The starting design is an antibody Fv that sits on a cyclophilin domain protein from Campylobacter, mainly through its heavy-chain loops.

Target sequence: MKIVFITQSGKVFATLNDSKISRDFYSLLPLKIELKDYAGAEKYAKLARPLDIRDEPSTDGKKGDISYFAPWGNFVIYYKNQPFYEGIIRLGRFDGDFNAVINSKNVEIKVVK

Starting design: VH: EVQLQQSGAELVKPGASVKLSCTASGFNIYTDDIHWVKQRPEQGLEWIGRILPFLRSIKYDPKFQGKATITADTSSNSAYLQLSSLTSEDTAVYYCSRRGYASGRDYWGQGTLVTVSA VL: DIQMTQSPSSLSASLGGKVTITCKASQDINKNLAWYQHKPGKGPRLLIHYADNLAPGIPSRFSGSGSGRDYSFSISNLEPEDIATYYCLQDLGLSTFGGGTKLEIK

Folding the sequences together gives this model.
């Protein structure tokens, strides 16, 4: 599933996994979100509702990952590698350079047809 | 301020059970990963298990399955470690700890001494 | 079940010197490894997480490296406060400590 981030500096493309949680996230689009920083490694925004996490494995956070941190209900973008933690669930990845997203305070996320 | 306050020292007989508590302040244990660790001077540190209450995720080292039971009570903001069928091998200091998500920070309780003596 | 082999079990070194401690995992743990300092009467202190990231407030004379199954931890410019036992810990949902390394400074 292809998605696009609309930023002041341009468009950034990403690909979501073919999973139940990624389809649940996809169903929320379009979204306008304010990105906040966490730990100097992640950008995050709290989603308006929890995603369906049933049967989803916990993962690490690799640079370029788009993930969900279930305990806090957060949409997460990793711009540095982070270790395994229970409750991190991968949604997808950026297709290439995503600095325009990391350097933006506000972004809009849309589906790509 | 994040703190973990553990229950006091226990003197117990072989074959009995004991339940240790770990009460959090400054954070909500419901959404955090709480670990239990056994420390014996000659054996070093041993990881017992962990709980993340939000996910209802509880995991144990295989050596402690059947020995240890980890629970949490969100209304008291507390995690618990129950040890059953106590032997002299269970004499140790037991720590609870909170591992912070993605921060490189963790917090440790002060430890609880359990002494198993006839 | 992942086993951790930590070496050496003890070390003696001089002030201002450097020591290196190693941990080998029984399988690939993909840098999911931390280093702890433990002193008598205190809880363990996190020094390094994710194999090579300094924990907040930890001096840069502590360092870690490695990948796959093989990991190293070093202390440079040894100080008297570094007298402690050091442990590696792997964490992939189940955790395992290494056997520990007792550091003495002569």
């Amino acid at each position: 599933m292809k998605i696009v981030f609309i930023t002041q500096s341009g468009k950034v493309f990403a690909t979501l996994n073919d999973s139940k949680i990624s389809r649940d996230f996809y169903s929320l689009l379009p979204l306008k979100i304010e990105l906040k920083d966490y730990a100097g490694a992640e950008k995050y925004a709290k989603l308006a509702r929890p995603l369906d996490i049933r049967d989803e494995p916990s993962t690490d956070g690799k640079k370029g990952d788009i993930s969900y941190f279930a305990p806090w209900g957060n949409f997460v973008i990793y711009y540095k590698n982070q270790p395994f933690y229970e409750g991190i669930i991968r949604l997808g990845r950026f297709d290439g350079d995503f600095n325009a997203v990391i350097n933006s305070k506000n972004v809009e996320i849309k589906v790509v047809k | 301020e994040v703190q973990l306050q553990q229950s006091g020292a226990e003197l117990v007989k072989p074959g009995a059970s004991v339940k240790l508590s770990c009460t959090a302040s400054g954070f909500n244990i419901y959404t955090d990963d709480i670990h239990w660790v056994k420390q014996r001077p000659e054996q070093g540190l041993e990881w017992i298990g962990r709980i993340l209450p939000f996910l209802r995720s509880i995991k144990y080292d295989p050596k402690f399955q059947g020995k240890a039971t980890i629970t949490a009570d969100t209304s008291s903001n507390s995690a618990y470690l129950q040890l059953s069928s106590l032997t002299s091998e269970d004499t140790a200091v037991y720590y609870c700890s909170r591992r912070g998500y993605a921060s490189g920070r963790d917090y440790w309780g002060q430890g609880t001494l359990v002494t198993v003596s006839a | 079940d992942i086993q951790m082999t930590q070496s050496p079990s003890s070390l003696s070194a001089s002030l201002g010197g450097k020591v290196t401690i190693t941990c080998k995992a029984s399988q690939d743990i993909n840098k999911n490894l931390a280093w702890y300092q433990h002193k008598p009467g205190k809880g363990p202190r996190l020094l390094i997480h994710y194999a090579d990231n300094l924990a907040p407030g930890i001096p840069s004379r502590f360092s870690g490296s490695g990948s796959g199954r093989d990991y190293s931890f070093s202390i440079s410019n040894l100080e008297p406060e570094d007298i402690a036992t050091y442990y590696c810990l792997q964490d992939l949902g189940l955790s395992t400590f290494g056997g520990g390394t007792k550091l003495e400074i002569k």

Numbering runs sequentially along each chain. Heavy-chain Tyr101, in CDR-H3, lies among the target's aromatic residues, while CDR-H2 gathers around target Glu86. The light chain mostly meets the target loop from Asn81 to Phe84. Nothing here is measured; every structure and outcome is computed. Each trial edits the best design so far, called the incumbent.

Q: Is light-chain tyrosine 50 to asparagine predicted to improve on the starting design?

A: No, it is a large step backward. This CDR-L2 tyrosine rests against target Asn81, Gln82 and Pro83. The variant cannot be placed reliably, but asparagine is probably too small to replace the ring's broad surface.

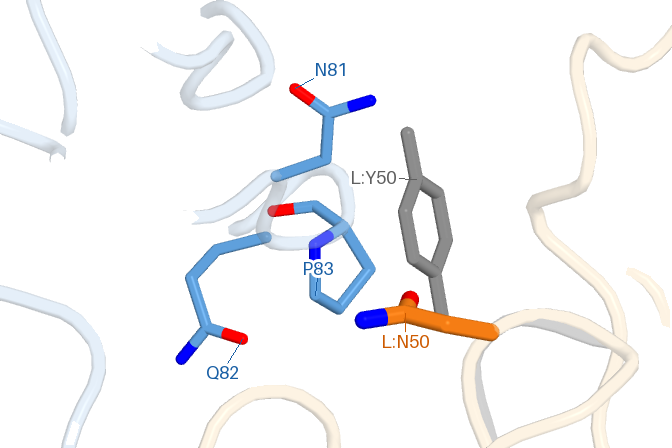
Light-chain tyrosine 50 (gray) to asparagine (orange), overlaid on the earlier pose, with target Asn81, Gln82 and Pro83 (blue). Throughout, dashed lines are the polar contacts of just the one model drawn; some don't hold up in repeat predictions, and the text doesn't count them.

Q: Is heavy-chain serine 57 to histidine predicted to give the better binder?

A: No, it is predicted to be far worse. Serine in CDR-H2 touches target Glu86 and hydrogen-bonds to it. The variant's pose is uncertain, though a bulky ring may not fit where a small hydroxyl does.

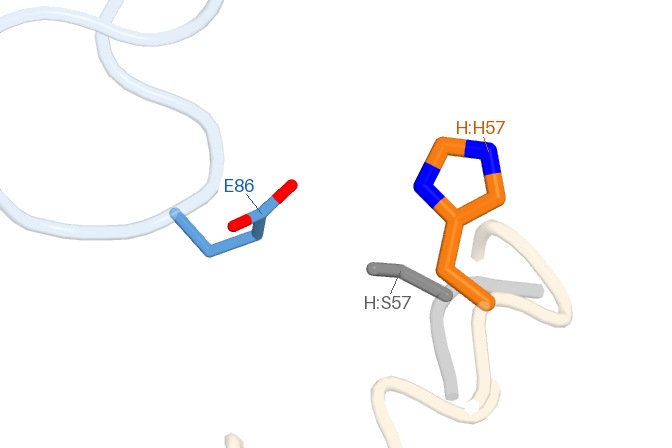
Heavy-chain serine 57 to histidine, overlaid on the earlier pose, with target Glu86.

Q: Does light-chain tyrosine 50 to arginine compromise predicted binding?

A: Yes, severely, and no dependable pose emerges. Neither a short polar side chain nor a long charged one replaces tyrosine, which suggests that target Asn81, Gln82 and Pro83 favor a flat ring.

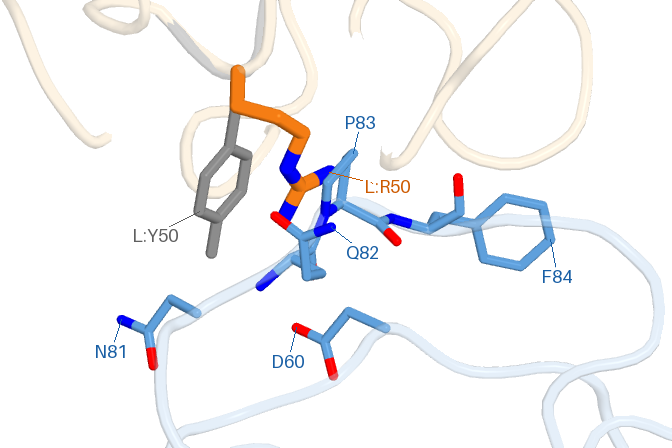
Light-chain tyrosine 50 to arginine, overlaid on the earlier pose, with target Asp60 and Asn81 through Phe84.

Q: With heavy-chain threonine 31 to isoleucine, is the binder expected to become less sticky?

A: Yes, it is predicted to be less sticky. This CDR-H1 threonine sits against target Pro71, whereas isoleucine only grazes Pro71 and Trp72. The larger, greasier side chain apparently fits less well, even beside hydrophobic partners.

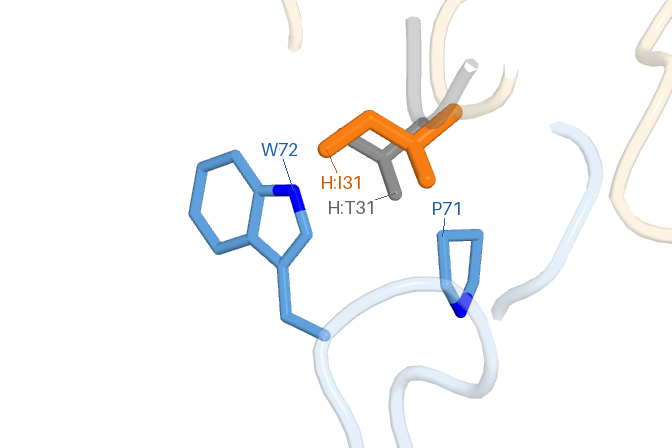
Heavy-chain threonine 31 to isoleucine, with target Pro71 and Trp72.

Q: Is heavy-chain aspartate 32 to glutamate a predicted improvement on the incumbent?

A: Yes, and the edit is carried forward. Both side chains only brush target Trp72 and Tyr85, but heavy-chain Leu52 gains contact with target Pro71. The longer side chain keeps the same charge and may help indirectly, by changing how the loops settle.

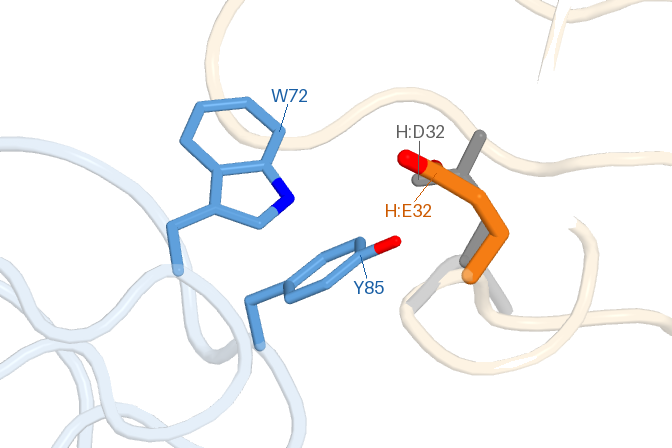
Heavy-chain aspartate 32 to glutamate, with target Trp72 and Tyr85.

Q: Do heavy-chain leucine 55 to valine and serine 103 to leucine together give a better predicted binder?

A: No, a far worse one. In the incumbent, Leu55 leans on target Glu86, and Ser103 hardly reaches target Tyr38. Valine may be too short, or the new leucine may crowd CDR-H3. The pose is unresolved, and neither edit can be singled out.

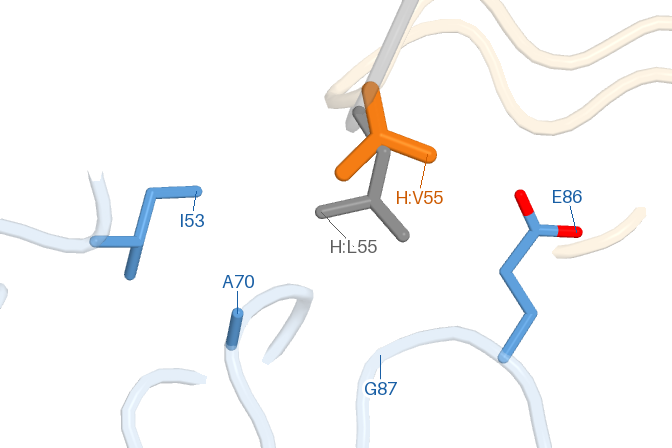
Heavy-chain leucine 55 to valine, with target Ile53, Ala70, Glu86 and Gly87.

Q: Tell me if heavy-chain arginine 99 to serine with tyrosine 101 to histidine compromises predicted binding.

A: Yes, badly. Arg99 makes a backbone hydrogen bond with target Tyr85. Tyr101 nestles among target Tyr38, Glu42, Phe69, Trp72, Tyr85 and Ile88, with hydrogen bonds to Glu42 and Tyr78 and a backbone one to Tyr38. Histidine plausibly underfills this pocket, but the variant has no trustworthy pose, and losing arginine may also matter.

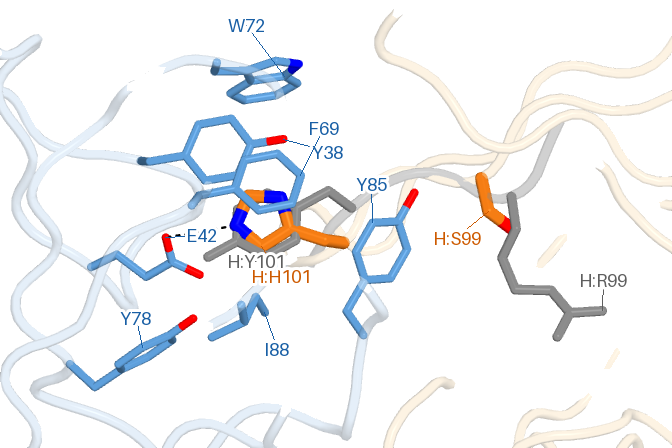
Heavy-chain arginine 99 to serine and tyrosine 101 to histidine, with target Tyr38, Glu42, Phe69, Trp72, Tyr78, Tyr85 and Ile88.

Q: With heavy-chain alanine 102 to glycine, does the modelled binder become less sticky?

A: No, it is predicted to be stickier and becomes the incumbent. Glycine gives up alanine's contact with target Tyr38 but keeps the backbone hydrogen bond to target Gln82. The contacts do not explain the gain; perhaps a more flexible backbone eases strain in CDR-H3.

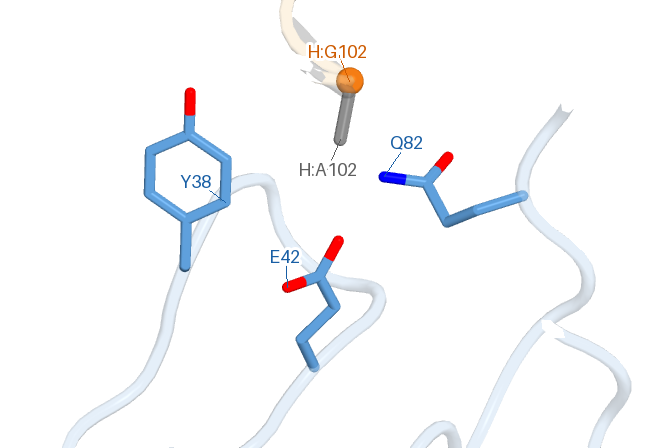
Heavy-chain alanine 102 to glycine, with target Tyr38, Glu42 and Gln82.

Q: Is heavy-chain glycine 100 to alanine predicted to improve on the incumbent?

A: No, the two are roughly equal, so glycine stays. Either residue just skims target Tyr85, and the added methyl group in CDR-H3 finds no new partner.

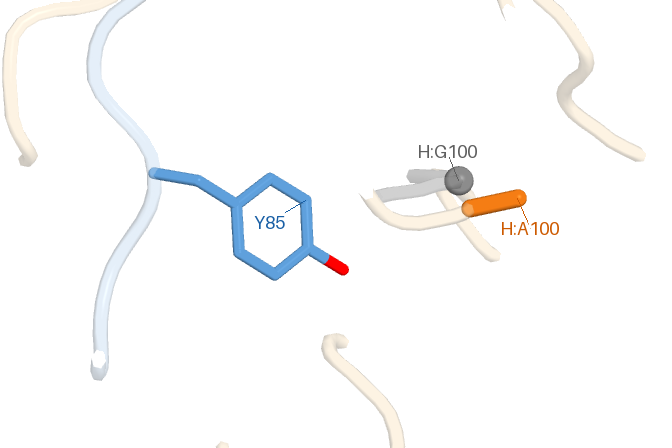
Heavy-chain glycine 100 to alanine, with target Tyr85.

Q: Is the heavy-chain lysine 59 to histidine variant predicted to be the better binder?

A: No, it is predicted to be much worse. This CDR-H2 lysine forms a salt bridge with target Glu86, which the shorter, mostly neutral histidine is unlikely to reproduce. With the variant's placement uncertain, however, the harm could just as well come from accommodating the ring.

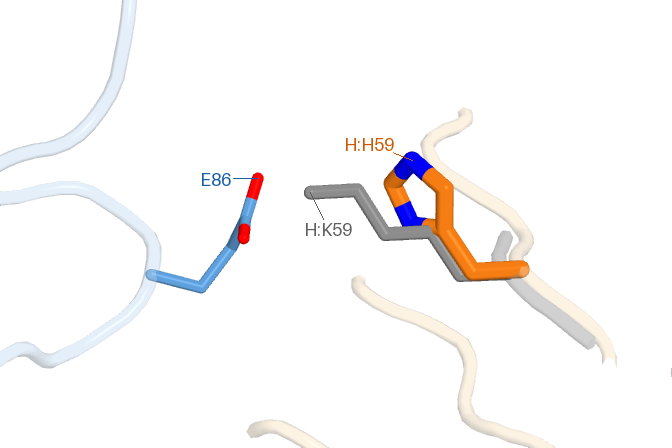
Heavy-chain lysine 59 to histidine, overlaid on the earlier pose, with target Glu86.

Q: Do heavy-chain aspartate 33 to threonine and serine 103 to lysine compromise predicted binding?

A: They don't; they strengthen it, and both are kept. Where aspartate simply rests on target Tyr85, threonine hydrogen-bonds to it. Lysine's long side chain lies against target Tyr38 and Ala39, where serine scarcely meets Tyr38. Either edit or both could be responsible. Heavy-chain Lys59 meanwhile loses its salt bridge to target Glu86, so that bridge appears dispensable here.

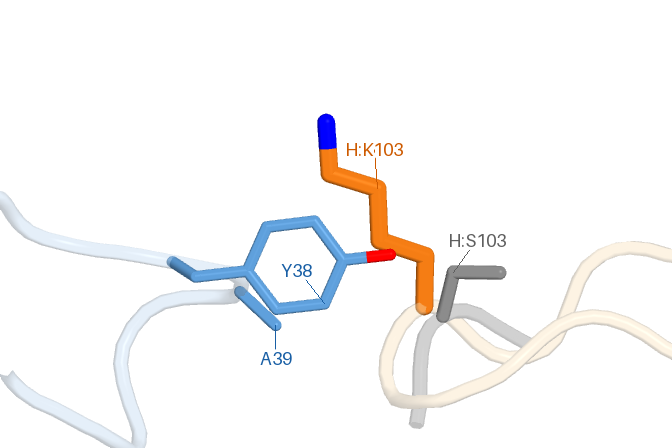
Heavy-chain serine 103 to lysine, with target Tyr38 and Ala39.

Q: With heavy-chain glutamate 32 to methionine and leucine 55 to lysine, is the binder expected to become less sticky?

A: Yes, far less, and its predicted position is unreliable. Glu32 has only a glancing contact with target Trp72, while Leu55 presses on target Glu86. Both trials that replace Leu55 fare badly, hinting that its shape matters more than an opposite charge near Glu86, but each includes a second edit.

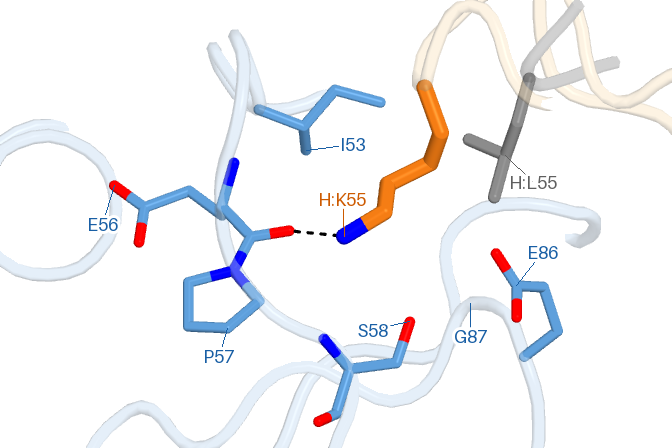
Heavy-chain leucine 55 to lysine, with target Ile53, Glu56, Pro57, Ser58, Glu86 and Gly87.

Q: Is light-chain leucine 92 to isoleucine a predicted improvement?

A: No, it is about level, and leucine stays. In the incumbent this CDR-L3 residue lies against target Phe84, and the similarly sized, hydrophobic isoleucine does too. Light-chain Asn32 loses its packing against Phe84 at no evident cost.

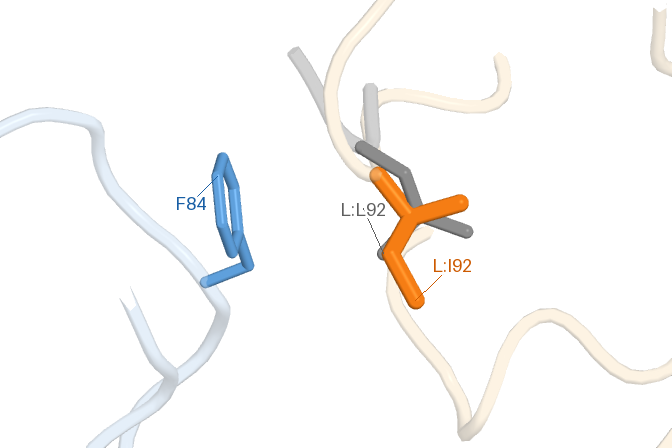
Light-chain leucine 92 to isoleucine, with target Phe84.

Q: Does heavy-chain threonine 33 to tryptophan make the better predicted binder?

A: No, a much worse one. Threonine offers target Tyr85 a hydrogen bond from a compact side chain. No convincing pose is found for tryptophan, which is probably too large for a site that accepts aspartate and threonine.

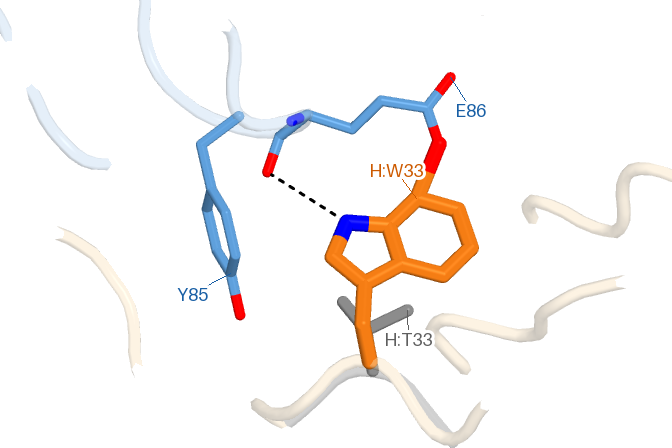
Heavy-chain threonine 33 to tryptophan, with target Tyr85 and Glu86.

Q: Tell me if light-chain leucine 92 to alanine compromises predicted binding.

A: Yes, it does, so the incumbent stands. Alanine hardly reaches target Phe84, light-chain Asn32 loses its packing on that ring, and heavy-chain Thr33 loses its hydrogen bond to target Tyr85. Since isoleucine is tolerated, hydrophobic bulk here seems to help seat this target loop against both chains.

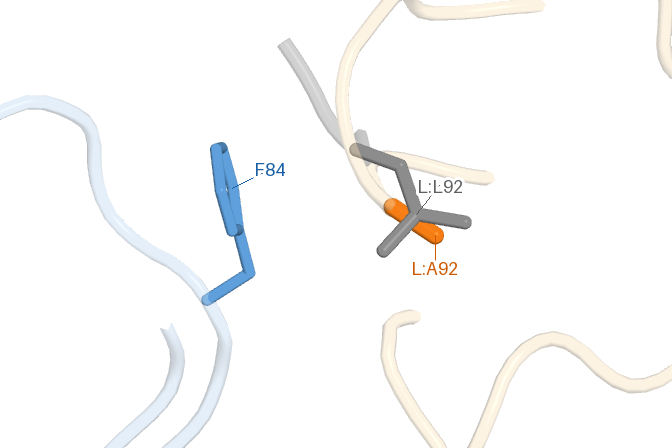
Light-chain leucine 92 to alanine, with target Phe84.

The best design overall is: VH: EVQLQQSGAELVKPGASVKLSCTASGFNIYTETIHWVKQRPEQGLEWIGRILPFLRSIKYDPKFQGKATITADTSSNSAYLQLSSLTSEDTAVYYCSRRGYGKGRDYWGQGTLVTVSA VL: DIQMTQSPSSLSASLGGKVTITCKASQDINKNLAWYQHKPGKGPRLLIHYADNLAPGIPSRFSGSGSGRDYSFSISNLEPEDIATYYCLQDLGLSTFGGGTKLEIK

It carries heavy-chain aspartate 32 to glutamate, aspartate 33 to threonine, alanine 102 to glycine and serine 103 to lysine. It is predicted to bind far better than the starting design, and its interface is modelled with confidence.

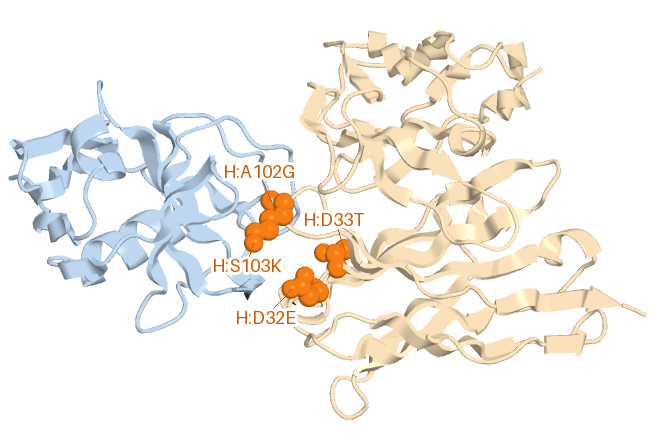
The final complex, with the target pale blue, the binder pale orange and the side chains that differ from the start as orange spheres.

Against this target, the predictions favor an interface built around heavy-chain Tyr101, whose ring and hydroxyl suit an aromatic pocket with polar partners. Beside it they favor glycine at 102. They also favor heavy-chain Thr33 and Lys103, tested as a pair: a small hydrogen-bonding residue for target Tyr85 and a long one for target Tyr38 and Ala39.

Target Glu86 is best served by heavy-chain Arg50 for charge, Ser57 for a hydrogen bond, and Leu52 and Leu55 for packing, with lysine preferred to histidine at 59. Heavy-chain Thr31, Leu52 and Phe54 cover target Pro71, and glutamate is preferred to aspartate at heavy-chain position 32. The target loop from Asn81 to Phe84 calls for the ring of light-chain Tyr50, a hydrogen bond from light-chain Asn32, and leucine or isoleucine at light-chain position 92.

The predictions argue against bulky rings at heavy-chain positions 33 and 57, isoleucine at heavy-chain position 31, removing the ring at light-chain position 50, and shrinking light-chain Leu92. Replacing heavy-chain Leu55, Arg99 or Tyr101 also looks risky, although that evidence comes only from paired edits.